# Side-Chain Preferences of a Minibinder for a DUF465 Protein

A lone histidine sits among the leucines, isoleucines and methionines of a helical surface on the target, a DUF465 domain-containing protein from Flavobacteriales. This section compares variants of an 84-residue minibinder directed at that protein. Every structure and binding outcome described here is computed rather than measured.

Target sequence: MASLKYQVLIEMRDNIIDYLEKEKGINEDALKAYEDGPIKDSTEEIKVMRERERIKLRDRIFELKRHIEVIKRMYPNE

Starting binder: SPKNMSLEEIVELIAYAIENPDEKFITELGKAIARQPEDPVKLVLDANKKVIKKRPPLDIIKVWKVFAKILEAVVDKMEELAKQ

Folding the sequences together gives this model.
């Protein structure tokens, strides 16, 4: 039972990590789409909006990385 | 909590526990899950997967902590029932 409890807790932690890694990957892919070359005939307003979105995506990726690191250090150990 | 609980009911009660952490509520929920006729550990794991998909990333540490406490209560109750 103690061994089973630790195994299930690790599985739940791994489920959370897997979810966060997938979310991070989605945001990384979205960021690549915004880092493509210039959009033909884009206005300054569109360029500003795209740069703001890139910043938001980088911030979200950084936060997801930090949460993954924190969760990895949370052990079901005494 | 109901004697026979669906996965959906368990997910809703765990979501409530995440927003309103209370040791007694978590303990009683764990005991109720431990008494289910299905595999109680599988119910917790399935609920964990469903709850994770519903939560914003910033709450995920809180989600994990509540799930760890619920699993502890479930396993402790299962061990108690096995000795009876």
């Amino acid at each position: 039972m103690a061994s089973l409890k630790y195994q299930v807790l690790i599985e739940m932690r791994d489920n959370i990590i897997d979810y966060l890694e997938k979310e991070k990957g989605i945001n990384e892919d979205a960021l690549k789409a915004y880092e493509d070359g210039p959009i033909k005939d884009s206005t300054e307003e569109i360029k500003v909006m795209r740069e703001r979105e890139r910043i938001k995506l980088r911030d979200r990726i950084f936060e997801l990385k930090r949460h993954i690191e924190v969760i990895k250090r949370m052990y079901p150990n005494e | 909590s109901p004697k026979n609980m669906s996965l959906e009911e368990i997910v809703e009660l765990i979501a409530y526990a995440i927003e309103n952490p209370d040791e007694k509520f978590i303990t009683e929920l764990g005991k109720a899950i431990a008494r289910q006729p299905e595999d109680p550990v599988k119910l917790v794991l399935d609920a964990n997967k469903k709850v994770i998909k519903k939560r914003p990333p910033l709450d995920i540490i809180k989600v994990w902590k509540v799930f760890a406490k619920i699993l502890e209560a479930v396993v402790d109750k299962m061990e108690e029932l096995a000795k009876q």

Each round makes substitutions in the parent, the best design so far. Positions always refer to the binder, and target residues are identified as such.

## 1. Positions 52 and 64

The first round combines I to R at position 52, in helix 3, with W to R at position 64, in helix 4. The starting design has no reliable placement on the target, so its contacts are unknown. The predicted effect is a probable impairment of binding. Trading hydrophobic side chains for charges may be costly, but neither substitution can be blamed alone.

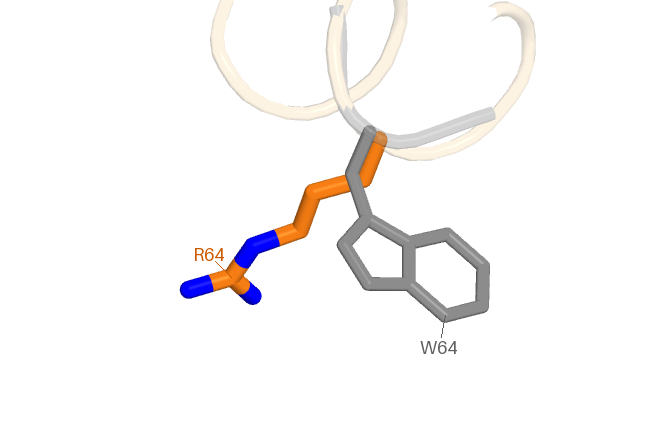
W to R at position 64, with the old binder laid onto the new pose, the old side chain gray and the new orange; target residues, blue in other close-ups, are too distant to appear. Throughout, dashed lines are the polar contacts of just the one model drawn; the text goes by what most predictions agree on, which may be fewer bonds.

## 2. Position 45

L to N at position 45 puts a polar amide in helix 3. Our model estimates that it diminishes binding. Lost hydrophobic surface is a plausible cause, although neither pose is dependable.

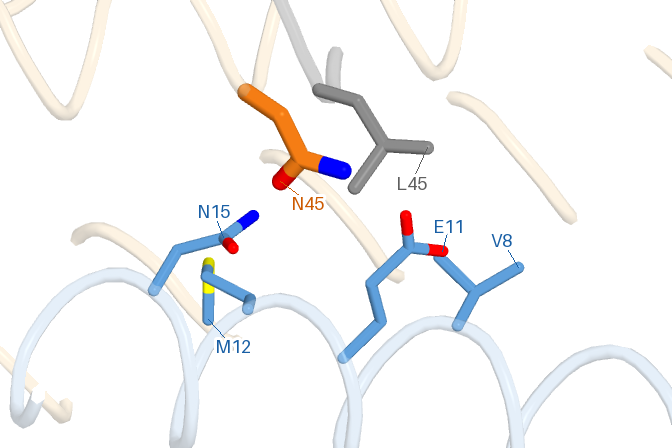
L to N at position 45, with target V8, E11, M12 and N15.

## 3. Position 65

K to L at position 65 removes a positive charge from helix 4. The verdict on predicted binding is steady, and the placement remains uncertain.

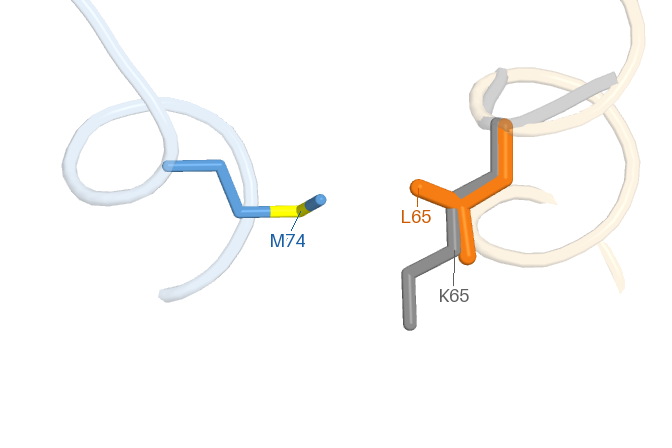
K to L at position 65, with target M74.

## 4. Position 75

V to M at position 75 gives helix 4 a longer, more flexible side chain. The prediction is a probable wash, with no trustworthy contacts to interpret.

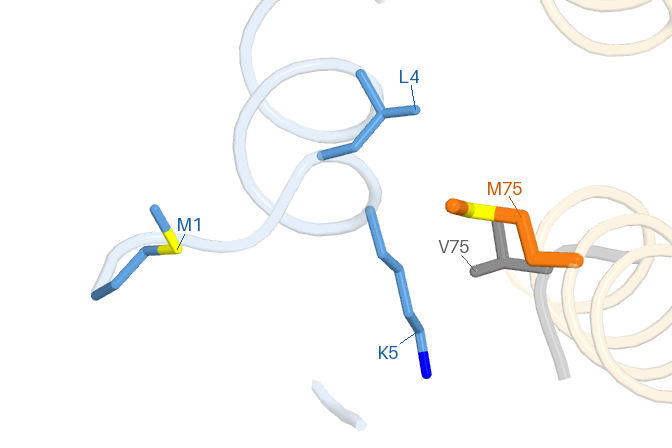
V to M at position 75, with target M1, L4 and K5.

## 5. Position 79

E to M at position 79 removes a negative charge late in helix 4. Our model estimates essentially unchanged binding, and the pose stays unresolved.

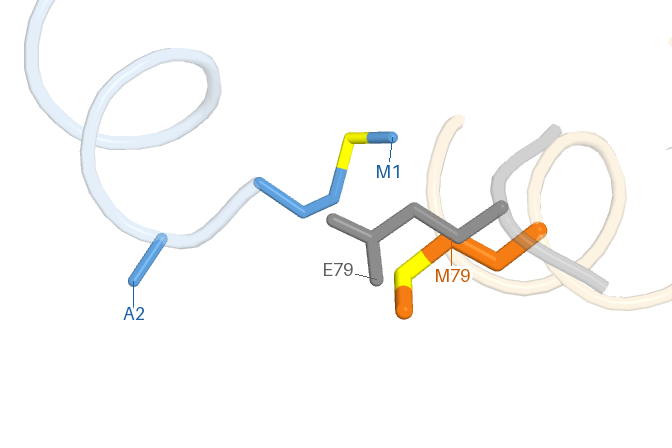
E to M at position 79, with target M1 and A2.

## 6. Positions 49 and 61

K to R at position 49 preserves a charge in helix 3, while I to Y at position 61 adds an aromatic ring to helix 4. Predicted binding holds steady. The separate effects are unknown.

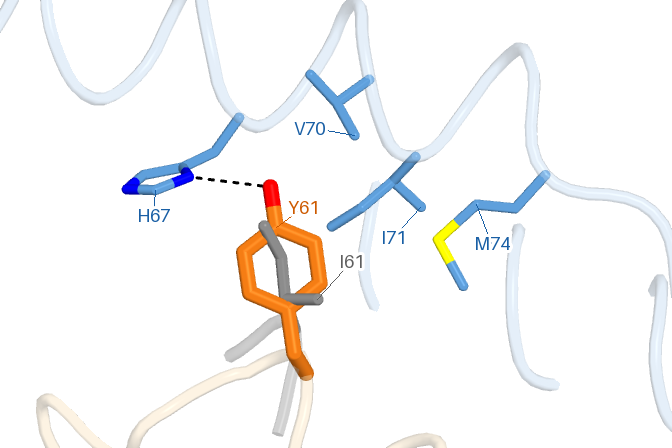
I to Y at position 61, with target H67, V70, I71 and M74.

## 7. Positions 52 and 55

I to V at position 52 accompanies R to K at position 55, in the loop after helix 3. The computed result is a probable wash, perhaps because both substitutions conserve chemical character.

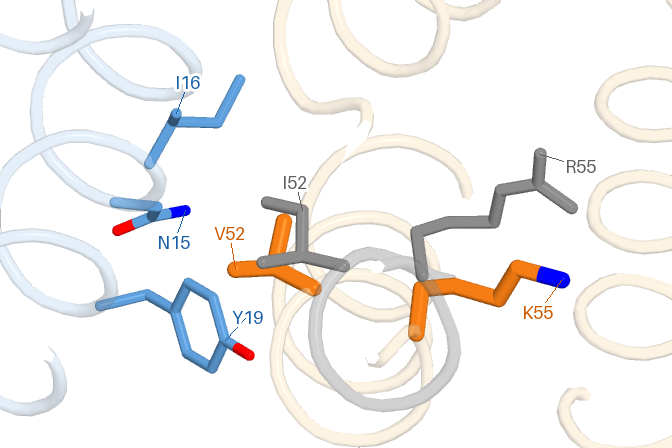
I to V at position 52 and R to K at position 55, with target N15, I16 and Y19.

## 8. Position 48

N to Q at position 48 lengthens an amide side chain in helix 3. Our model finds no appreciable change in binding and still cannot place the binder securely.

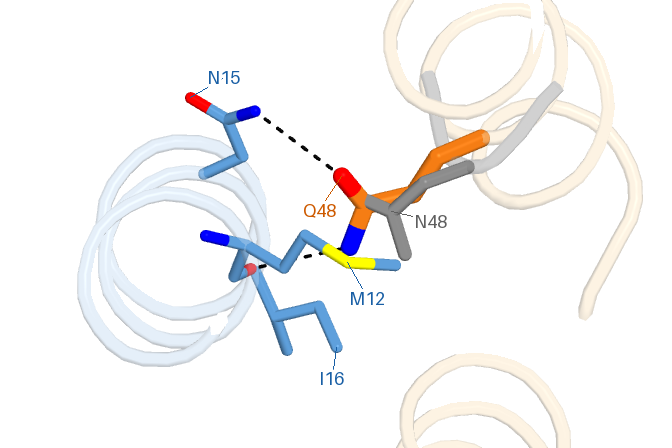
N to Q at position 48, with target M12, N15 and I16.

## 9. Position 52

I to L at position 52 alters branching while preserving size. The predicted verdict is steady binding, suggesting that exact shape here matters little in this parent.

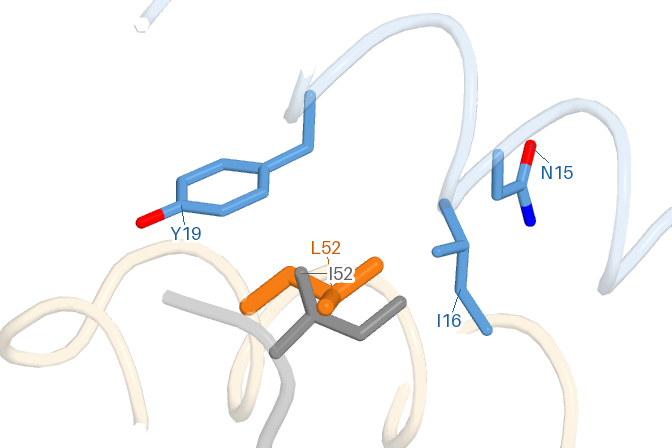
I to L at position 52, with target N15, I16 and Y19.

## 10. Positions 33 and 52

This round pairs I to L at position 33, in helix 2, with I to K at position 52. The prediction is a probable impairment. Together with round 1, it suggests that position 52 tolerates positive charge poorly, although neither round isolates that change or yields a reliable pose.

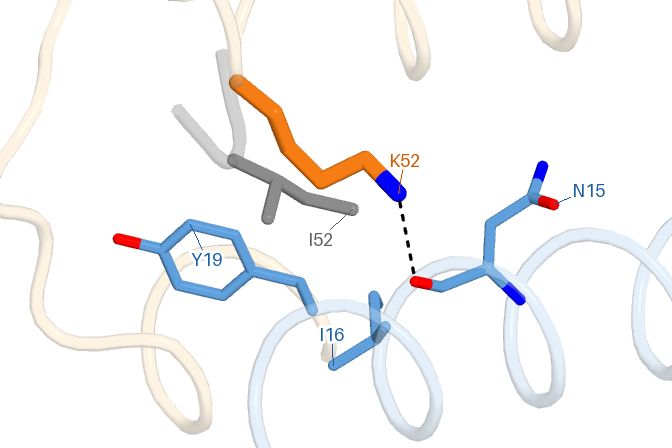
I to K at position 52, with target N15, I16 and Y19.

## 11. Position 52

I to V at position 52 now appears alone. Our model estimates about the same binding, consistent with tolerance for aliphatic side chains here.

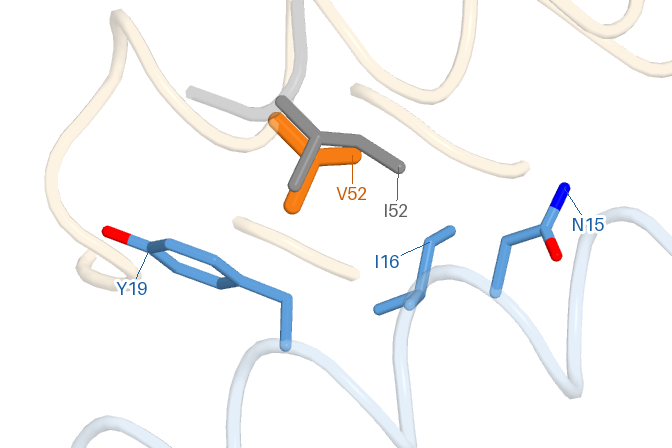
I to V at position 52, with target N15, I16 and Y19.

## 12. Position 72

E to Y at position 72 exchanges a carboxylate in helix 4 for a phenol. Predicted binding is steady and the pose unsettled. The starting design remains the parent.

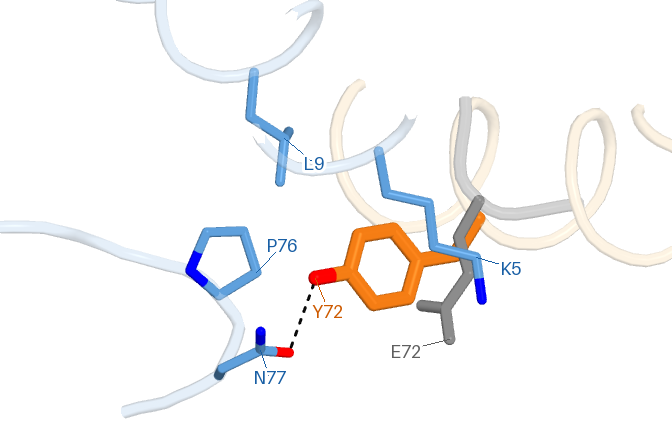
E to Y at position 72, with target K5, L9, P76 and N77.

## 13. Position 44

V to L at position 44 enlarges a hydrophobic residue in helix 3 whose contacts are unknown. The prediction is a probable improvement, and the variant becomes the parent.

Binder L44 makes no consistent contact with the target, so direct interactions do not explain the gain. Leucine favors helices more than valine does and may improve the binder's own packing.

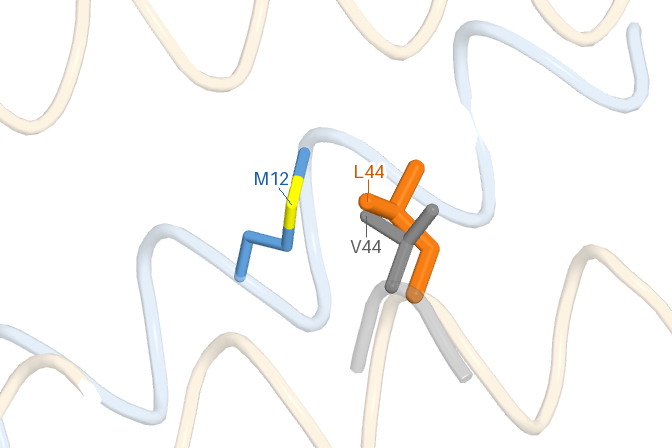
V to L at position 44, with target M12.

## 14. Position 57

P to W at position 57 replaces a loop proline that has no persistent target contact. Our model estimates that this boosts binding, and the substitution is carried forward.

The tryptophan lies against target L20, E63, L64 and H67, the lone histidine. Its broad indole ring probably helps by covering the leucines and meeting the histidine, surfaces that the compact proline leaves unused.

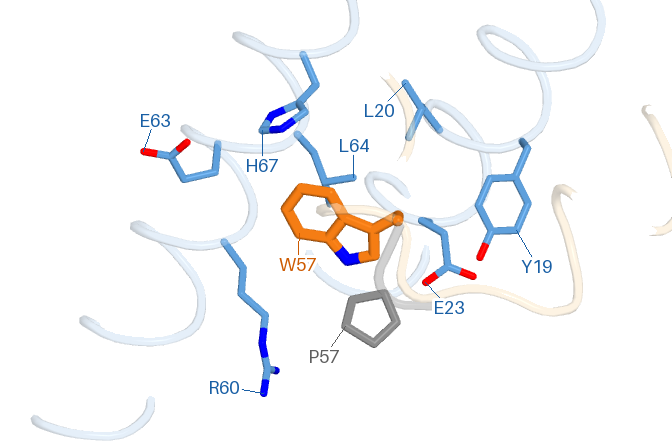
P to W at position 57, with target Y19, L20, E23, R60, E63, L64 and H67.

## 15. Positions 55 and 67

R to F at position 55 is combined with F to L at position 67, in helix 4. In the parent, the arginine grazes target Y19 and the phenylalanine rests on target M12. The verdict is improved predicted binding, and both substitutions are kept.

The new residues make much the same contacts as the old. Elsewhere, binder W57 gains target E23 and R60 but leaves L20, while target N15 loses its hydrogen bond to binder N48 and its packing with binder I52. The interface may be settling into a better fit, but the contacts offer no clear explanation, and neither substitution can be credited alone.

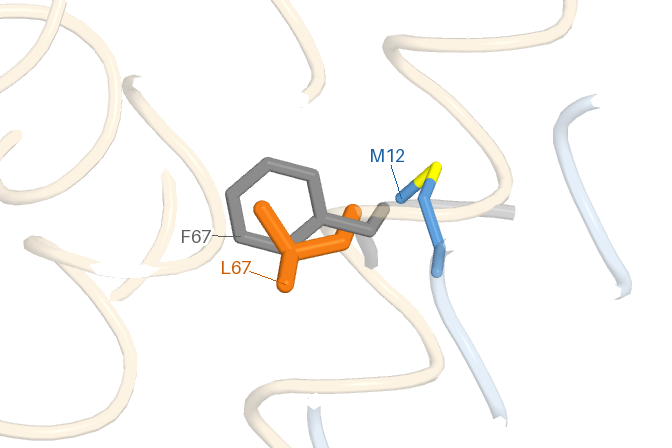
F to L at position 67, with target M12.

## 16. Position 64

W to V at position 64 shrinks a helix 4 residue that touches target L9, M12, R13, I16, I71, M74 and Y75. The prediction is a probable improvement, and a large one, making this variant the parent.

Valine retains only target I16 and Y75. However, binder I60 now reaches target H67 and I71, and binder I61 also gains target I71. Binder N48 loses target M12, and binder W57 loses target Y19 and E23. A likely interpretation is that the bulky tryptophan holds helix 4 away from the target, whereas valine lets its neighbors settle. A residue with extensive contacts can still be too large for its place.

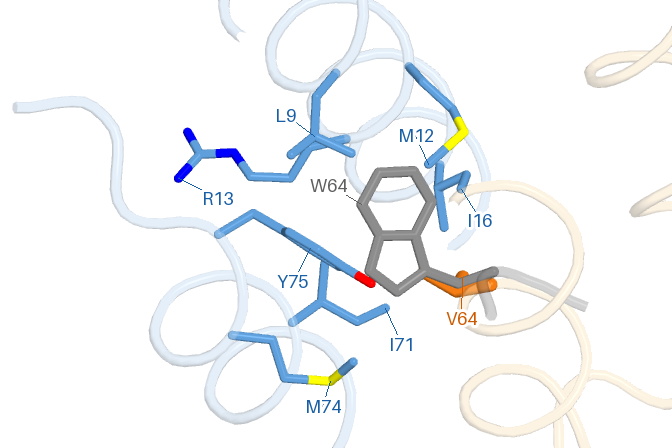
W to V at position 64, with target L9, M12, R13, I16, I71, M74 and Y75.

## 17. Position 53

K to V at position 53 replaces a helix 3 lysine lying against target Y19. Our model estimates little change in binding, and the parent stands. Valine meets the same tyrosine, suggesting that this contact depends on hydrocarbon surface more than charge.

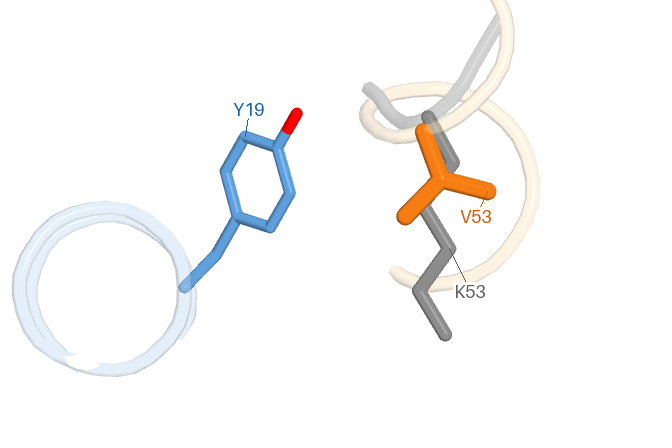
K to V at position 53, with target Y19.

## 18. Position 61

I to A at position 61 shortens a side chain nestled against target H67, V70, I71 and M74. Predicted binding worsens, so isoleucine stays.

Alanine only brushes target V70, I71 and M74 and no longer reaches H67. Binder V64 gains target I71, but this apparently fails to make up for the lost hydrophobic packing.

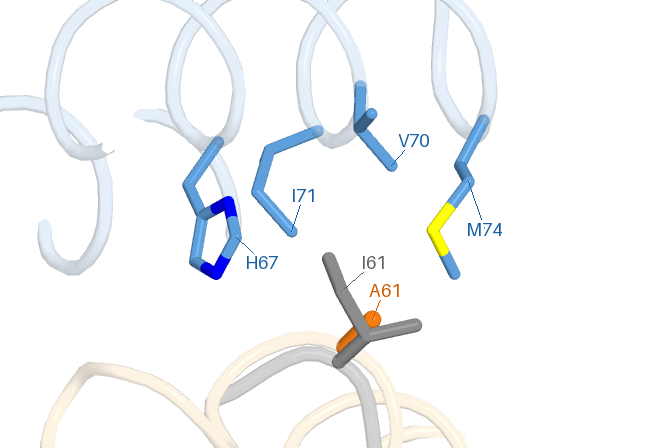
I to A at position 61, with target H67, V70, I71 and M74.

## 19. Position 79

E to P at position 79 replaces a glutamate in glancing contact with target L4. The prediction is a probable wash, and the parent is retained.

Proline has no stable target contact. Binder E72 loses its packing and salt bridge with target K5, and target L4 trades binder V75 for binder L81. Since proline disrupts helices, its tolerance here, alongside that of methionine in round 5, suggests that this end of the interface is adaptable.

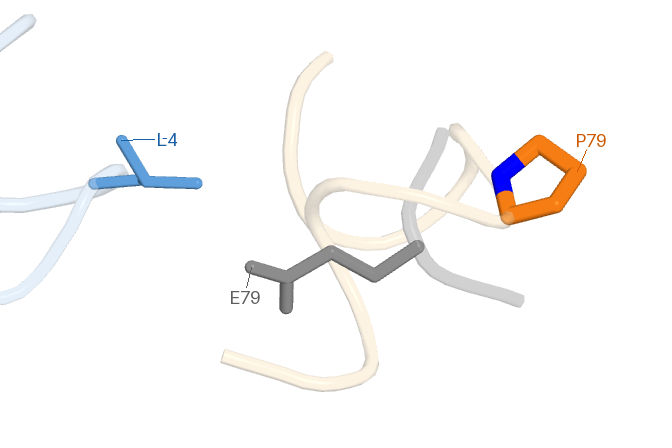
E to P at position 79, with target L4.

## The resulting design and the target's preferences

The best design is the variant from round 16. It carries V to L at position 44, R to F at position 55, P to W at position 57, W to V at position 64 and F to L at position 67. Its predicted binding is far better than that of the starting design, and its interface is modelled with confidence.

Final binder: SPKNMSLEEIVELIAYAIENPDEKFITELGKAIARQPEDPVKLLLDANKKVIKKFPWLDIIKVVKVLAKILEAVVDKMEELAKQ

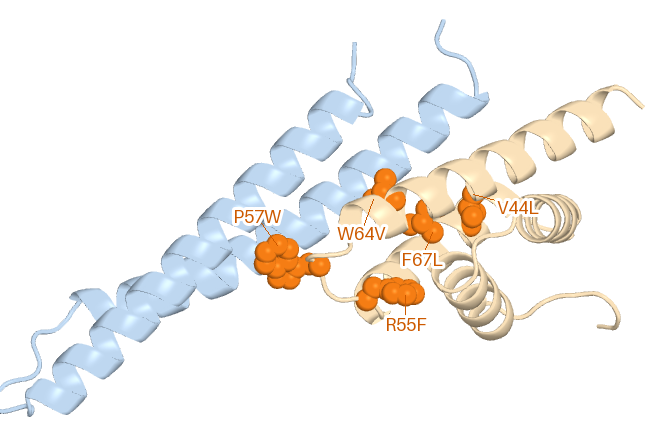
The final complex, with the target pale blue, the binder pale orange and side chains that differ from the start as orange spheres.

The predictions favor a largely hydrophobic face built from binder helices 3 and 4 and their connecting loop. The clearest preferences are tryptophan at position 57 beside target L64 and H67, a substantial hydrophobic residue at position 61 against target V70, I71 and M74, and a compact one at position 64 against target I16 and Y75. Leucine is also favored at position 44, probably indirectly.

Around these positions, binder I60 spans target I16, L20, H67 and I71, while binder L45, L67 and L71 gather on target M12. Binder I52 and K53 cover target Y19. At the edge, binder E72 and D76 form salt bridges with target K5, although the former appears dispensable.

The predictions argue against tryptophan's bulk at position 64, truncation to alanine at position 61 and a polar asparagine at position 45. More tentatively, they favor keeping position 52 aliphatic and free of positive charge.